Editing a nanobody against a Pseudomonas histidine kinase

The target is a Pseudomonas histidine kinase, possibly a single domain of it: MKDIQKDLQTTANDLESISLNLAGHAVFLQHSIHARDAADVSQQVIKLQDTVDDLRTVADRIKP

The starting nanobody, numbered sequentially along its chain: QVQLVESGGGLAKPGGSLRLSCVATGTIDNINVAGWYRQAPGKDRELVAEITSLGATKYADSVKGRFTISRDDAKNAVYLQMSDLKSEDTAVYYCNIYIVTRRGGPIEILEYWGQGTRVTVSS

Computed backbone of the complex, before any changes:
């Protein structure tokens, strides 16, 4: 139980870090006149953030 | 709050070199995008160079092969190595950063600018 909770929290943190780096790269793509690519990357960031929230919700249920 | 401190500007001769530094201080998680912009008198501010936390870089065509952007994340610092300087490089140079963060809610993209450092290239 604690091992599963820790694995979920670690995975959520790793995915969140990836999502933040990609959000920064979307800004960079916007500055480079690659607006379509920037929008595509931003969409994936949203999906990653949703997954992070889901993983954390599941992890929180394991604590009690 | 984040504050940016630029340094390294000054007077140079054509063909000379300068190294600009930008150090970010305050509450900083990670610099996700960093760049240098410049503004010459009577002109709009223009992008000179930009670098991401993933290592991607972009340069203005006018500085390619002469300027190099780099970063030192341990120091929260961004650098612009300027070589083979020309009179048209004369401008105020501004450091710009984006910090991307999340505090349990929507993603936040925070933009910061330095006050600028003057570079003058003249014979």
């Amino acid at each position: 139980m604690k091992d599963i909770q820790k694995d979920l929290q670690t995975t959520a943190n790793d995915l969140e870090s990836i999502s933040l780096n990609l959000a920064g790269h979307a800004v960079f793509l916007q500055h480079s006149i690659h607006a379509r690519d920037a929008a595509d990357v931003s969409q994936q960031v949203i999906k990653l953030q949703d997954t992070v929230d889901d993983l954390r919700t599941v992890a929180d249920r394991i604590k009690p | 709050q984040v504050q940016l401190v630029e340094s390294g500007g000054g007077l140079a001769k054509p063909g000379g070199s300068l190294r600009l530094s930008c150090v970010a201080t305050g509450t900083i998680d990670n610099i996700n995008v960093a760049g240098w912009y410049r503004q010459a008198p009577g002109k709009d501010r223009e992008l000179v160079a930009e670098i991401t936390s993933l290592g991607a870089t972009k340069y203005a065509d006018s500085v390619k092969g002469r300027f190099t952007i780099s970063r030192d994340d341990a120091k929260n610092a961004v650098y612009l190595q300027m070589s083979d300087l020309k009179s048209e490089d004369t401008a105020v140079y501004y450091c710009n950063i984006y910090i991307v963060t999340r505090r349990g809610g929507p993603i936040e993209i925070l933009e910061y600018w330095g006050q600028g450092t003057r570079v003058t290239v003249s014979s």

All structures and binding effects here are computed predictions, with no experimental measurement behind them.

What does V33N+K58Y do to the starting nanobody, our first template?

Result: Computed binding goes down sharply. In the template, binder V33 in CDR1 rests against target G24, and K58 in CDR2 against target F28 and S32. The variant cannot be placed reliably on the target. A polar asparagine may suit the spot over G24 poorly, but the two edits cannot be separated.

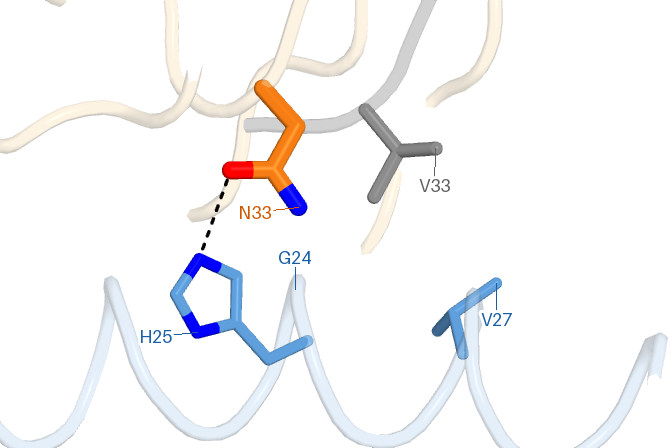
V33N beside target G24, H25 and V27, with the old side chain gray, the new one orange and target residues blue. Only one of the repeated predictions is pictured each time, with dashes for its possible hydrogen bonds; the discussion ignores those that don't recur across predictions.

How does the template respond to E50R+T57E in CDR2?

Result: The variant comes out far behind in the prediction, with no dependable binding mode. Binder E50 lies against target F28 and hydrogen-bonds to H31, whereas T57 only grazes F28. A longer, positively charged arginine plausibly disrupts the arrangement at H31, though the new charge at 57 may contribute.

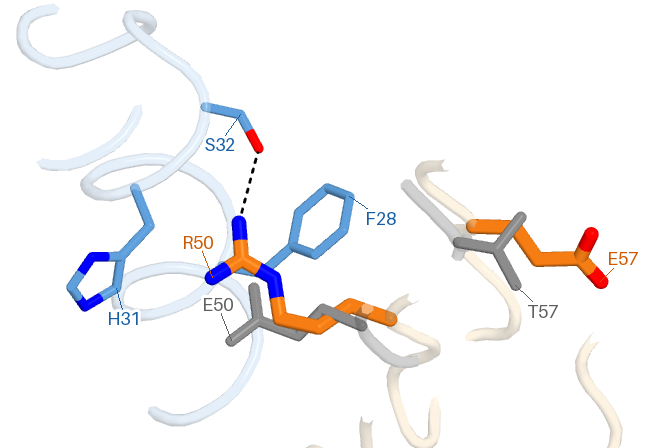
E50R+T57E near target F28, H31 and S32.

What about V100I+T101I+E108L+L110Y in CDR3?

Result: This step is predicted to improve binding and becomes the template. Binder I100 keeps valine's contact with target A23 but loses L20, and binder I109 eases off target V27. I101 only brushes L20, while positions 108 and 110 make no lasting target contact before or after. These contacts do not explain the gain.

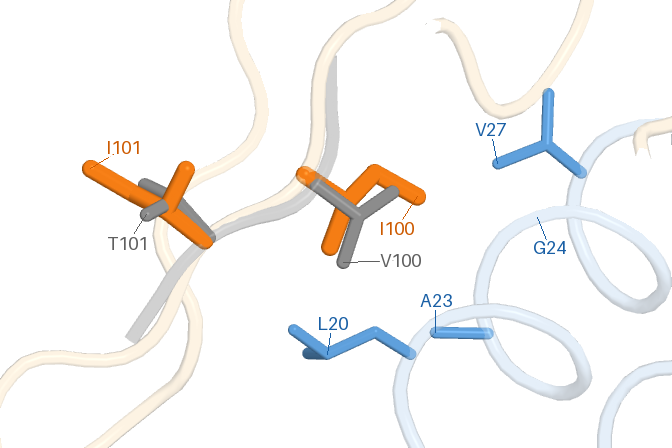
V100I+T101I with target L20, A23, G24 and V27.

What happens with K58Q alone?

Result: Computed binding goes up, and Q58 joins the template. Like the lysine, glutamine lies against target F28 and hydrogen-bonds to its backbone, but it gives up the packing and hydrogen bond with target S32. The site may prefer a shorter, neutral side chain, and contact with S32 seems dispensable.

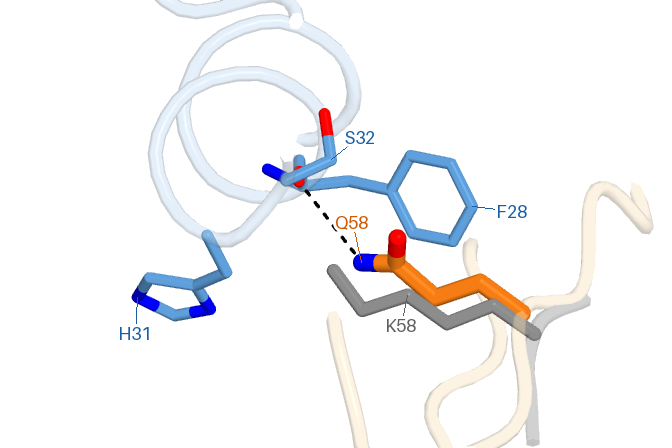
K58Q beside target F28, H31 and S32.

Where does restoring two original residues, Q58K+I100V, lead?

Result: It is predicted to impair binding greatly, so the template stands. Binder K58 regains target S32 but lacks the hydrogen bond to the F28 backbone, and V100 touches target L20 in place of A23. Added contacts, from binder L54 to target H25 and binder I107 to target L20, do not compensate.

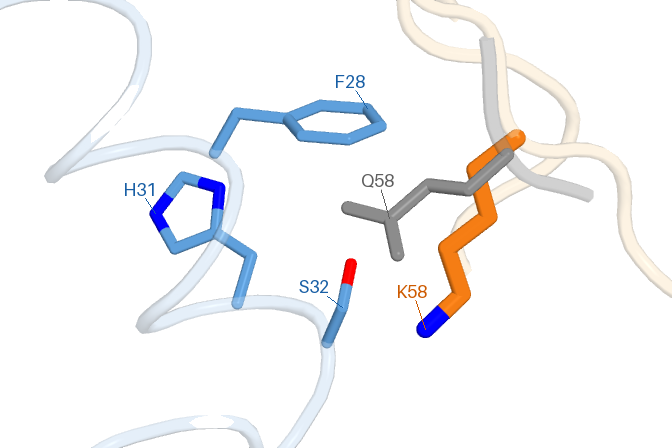
Q58K with target F28, H31 and S32.

How does I28V+Q58R fare?

Result: It comes out behind in the prediction. Binder position 28 has no sustained target contact with either residue. R58 still meets target F28, but exchanges the backbone hydrogen bond there for one to S32. This fits a preference for glutamine over a long, positive side chain, although I28V could also matter.

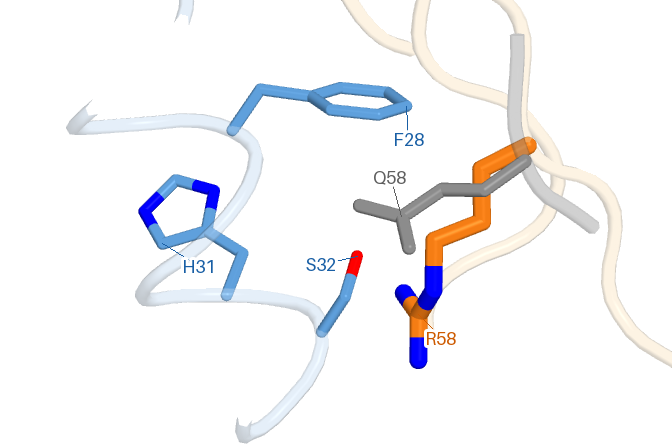
Q58R near target F28, H31 and S32.

What follows from V33D+E50T+S53G+R102Q, spanning all three CDRs?

Result: Computed binding drops steeply, and no credible complex emerges. In the template, V33 covers target G24 and V27, E50 and S53 hydrogen-bond to target H31 and N21 respectively, and R102 forms salt bridges with target E16 and D53. Burying an aspartate or removing these polar partners could each be costly.

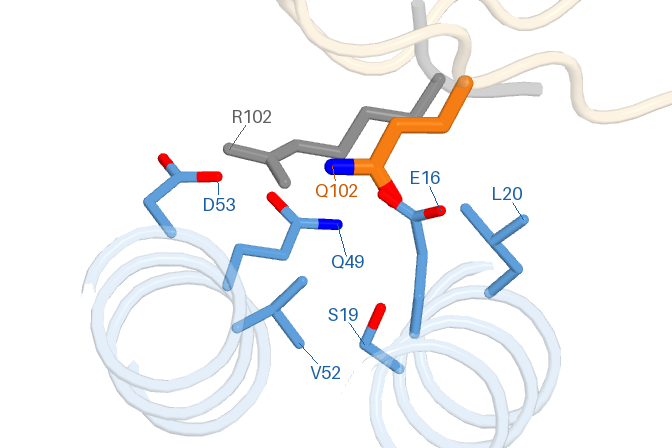
R102Q, with the variant laid onto the template's pose, among target E16, L20, Q49 and D53.

What do the neighbouring edits S53A+L54F do?

Result: The pair comes out ahead in the prediction and is carried forward. Binder A53 rests against target N21 where serine made a hydrogen bond, and binder N32 now bonds to N21. F54 keeps leucine's contact with N21 and also reaches target L22. The ring probably buries more nonpolar surface, but neither edit is tested alone.

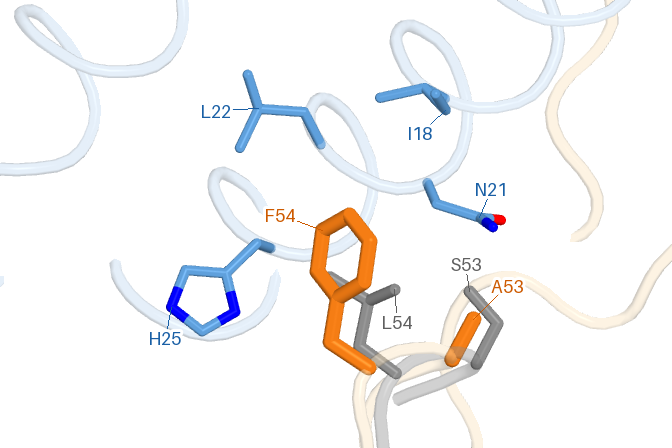
S53A+L54F beside target I18, N21, L22 and H25.

How does this template take N32S+E50Y+A53F+I101P?

Result: The step is predicted to impair binding severely, leaving the nanobody's placement uncertain. It replaces binder N32, which hydrogen-bonds to target N21 and the L20 backbone, and E50, the partner of target H31. Phenylalanine at 53 may also crowd N21, and proline may distort CDR3 at a position that only skims L20.

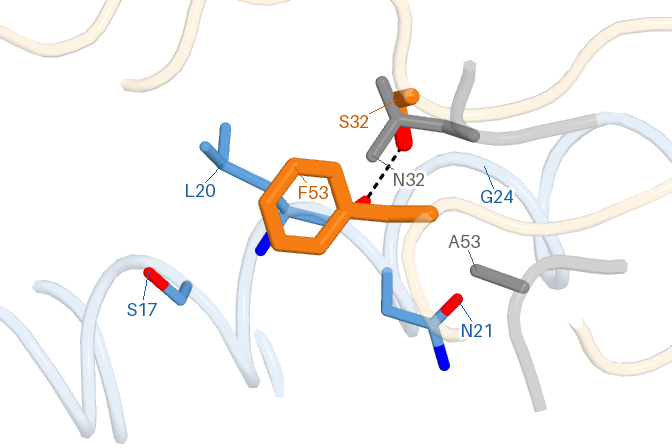
N32S+A53F with target S17, L20, N21 and G24.

What is the effect of I51V+F54N+Q58N+I100L?

Result: Computed binding goes far down. Binder N54 hydrogen-bonds to target N21 but leaves L22, while binder N30, N32 and A53 lose their hold on N21. N58, shorter than glutamine, misses the target F28 backbone. V51 loses a faint touch on F28, and L100 still meets target A23. The losses around N21, L22 and F28 are the likelier causes.

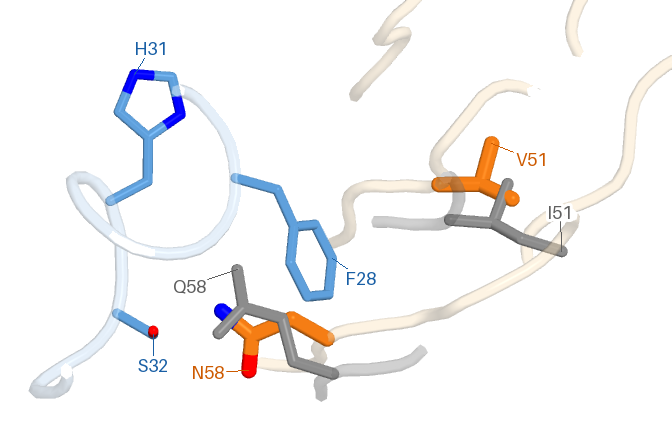
I51V+Q58N near target F28, H31 and S32.

And V33L+I109R?

Result: The prediction is about level, and the template is kept. Binder L33 shifts from target G24 to V27 and F28, while N32 loses its bond to the target L20 backbone, changes that may offset each other. Position 109 only grazes V27 with either side chain.

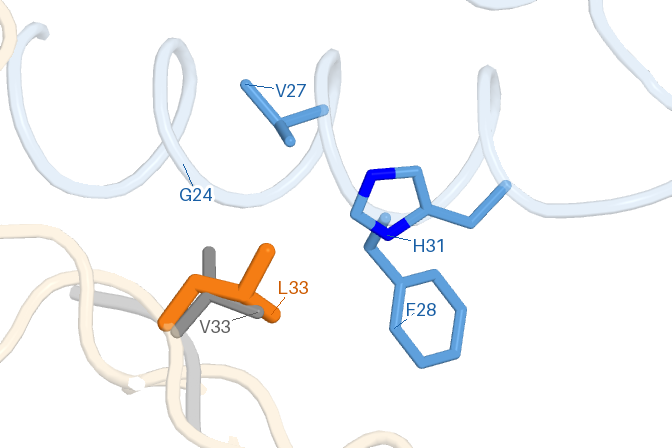
V33L among target G24, V27, F28 and H31.

What if that leucine comes as part of V33L+A56V+Q58R+G104N?

Result: This variant falls behind in the prediction. L33 makes the same trade, V56 adds target H25 to its F28 contact, and position 104 stays off the interface. R58 again bonds to target S32 instead of the F28 backbone, which makes it a reasonable suspect, though an unproven one.

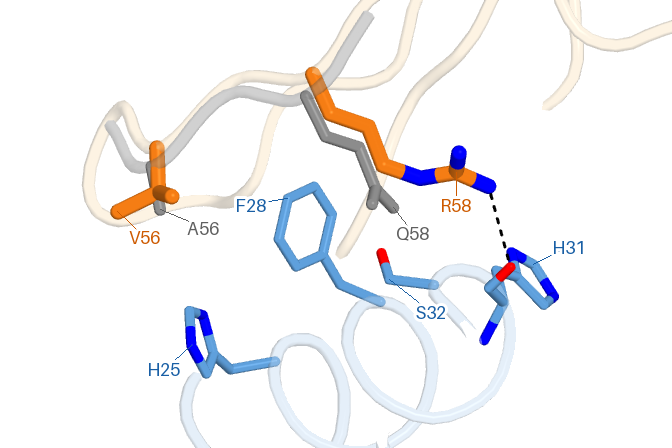
A56V+Q58R beside target H25, F28, H31 and S32.

How does D29S+A56V+Q58R+I107L compare with the template?

Result: Computed binding goes down by a wide margin. R58 now bonds to the backbone of target H31 rather than F28, and binder R102 loses its packing against target E16. Binder V56 and F54 both gain target H25, apparently without making up the difference. Position 29 remains out of steady contact, and 107 touches only lightly.

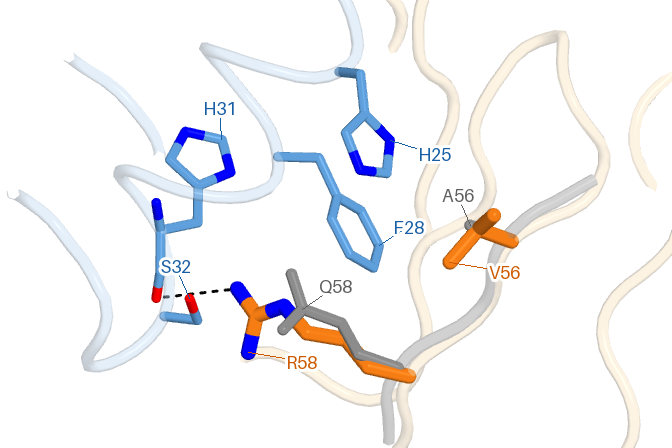
A56V+Q58R with target H25, F28, H31 and S32.

What comes of N32Q+E50D+F54M+Q58K?

Result: The prediction puts it far behind. M54 still covers target N21 and L22, but Q32, D50 and K58 lack the hydrogen bonds to the target's L20 backbone, H31 and F28 backbone respectively. Binder N30 and A53 also let go of N21. Even chemically similar replacements may fail when a hydrogen bond depends on side-chain length.

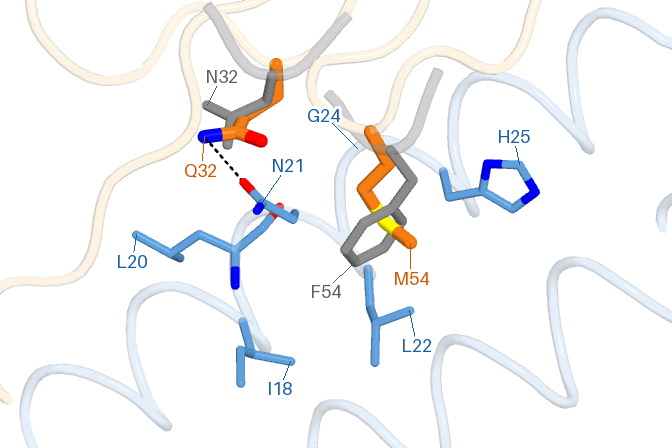
N32Q+F54M near target L20, N21, L22 and H25.

Where does N30D+T57S+Y98M+I107F land?

Result: It is predicted to impair binding. Binder D30 loses the hydrogen bond to target N21, and M98 keeps target V27 but loses the tyrosine's contact with H31. S57, like threonine, hardly meets target F28. F107 settles against target A23 and V45, yet that added packing seems not to outweigh the losses.

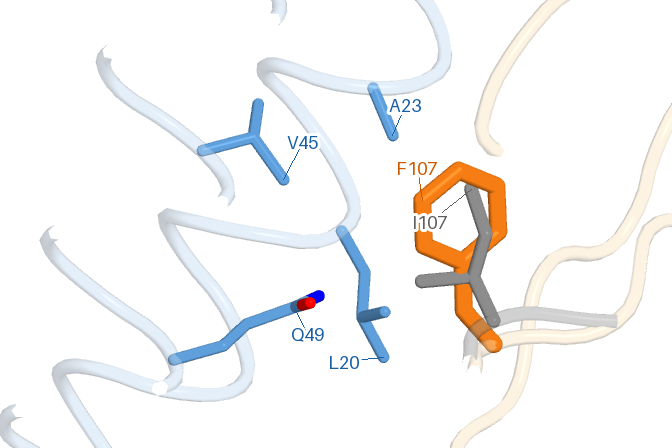
I107F among target L20, A23, V45 and Q49.

What does E50D+I101L change?

Result: Computed binding goes down. Binder D50 retains the contact with target F28 and the hydrogen bond to H31, but no longer packs against that histidine. Position 101 just brushes target L20 either way. Glutamate's extra methylene may supply useful reach, although I101L is not ruled out.

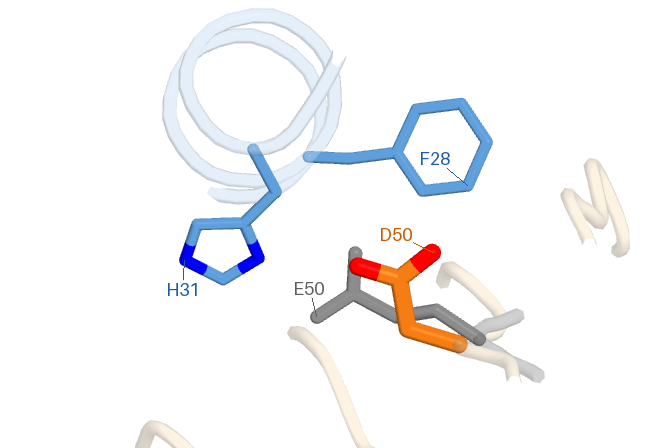
E50D beside target F28 and H31.

The best design overall carries S53A+L54F+K58Q+V100I+T101I+E108L+L110Y and comes out far ahead of the start in the prediction, with a confidently modelled interface: QVQLVESGGGLAKPGGSLRLSCVATGTIDNINVAGWYRQAPGKDRELVAEITAFGATQYADSVKGRFTISRDDAKNAVYLQMSDLKSEDTAVYYCNIYIIIRRGGPILIYEYWGQGTRVTVSS

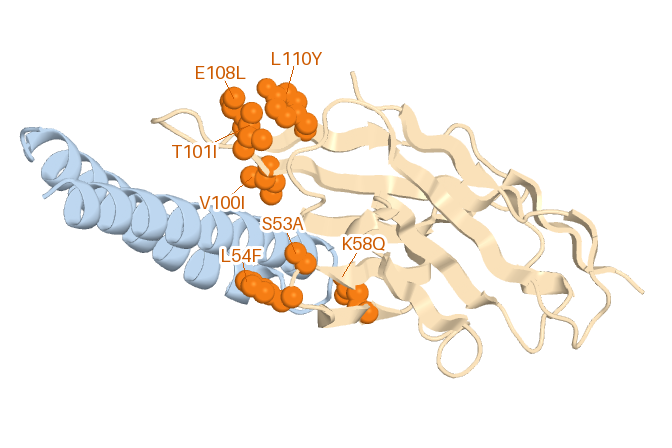
The final complex, with the target pale blue, the binder pale orange and side chains that differ from the start as orange spheres.

What, then, does this target want from a binder? The predictions favor covering its helical face from L20 to H31 with close packing and well-placed hydrogen bonds. Around target L20, N21 and L22, they favor asparagines at binder 30 and 32, with a small alanine at 53 beside an aromatic 54. Around target F28 and H31, they favor glutamate at binder 50, tyrosine at 98 and neutral glutamine at 58, the only preference isolated by a single edit. Binder T52 and A56 also rest on F28, while aliphatic residues at 33 and 100 cover target G24 and A23. Arginine at binder 102 pairs with target E16 and D53, despite the target's nearby R56.

The predictions argue against lysine or arginine at binder 58 and, on the weaker evidence of combined edits, against shortening E50 or reversing its charge, placing polar residues at 33, or disturbing the network around target N21. Extra contacts alone do not reliably raise computed binding, especially when existing hydrogen bonds are lost along the way.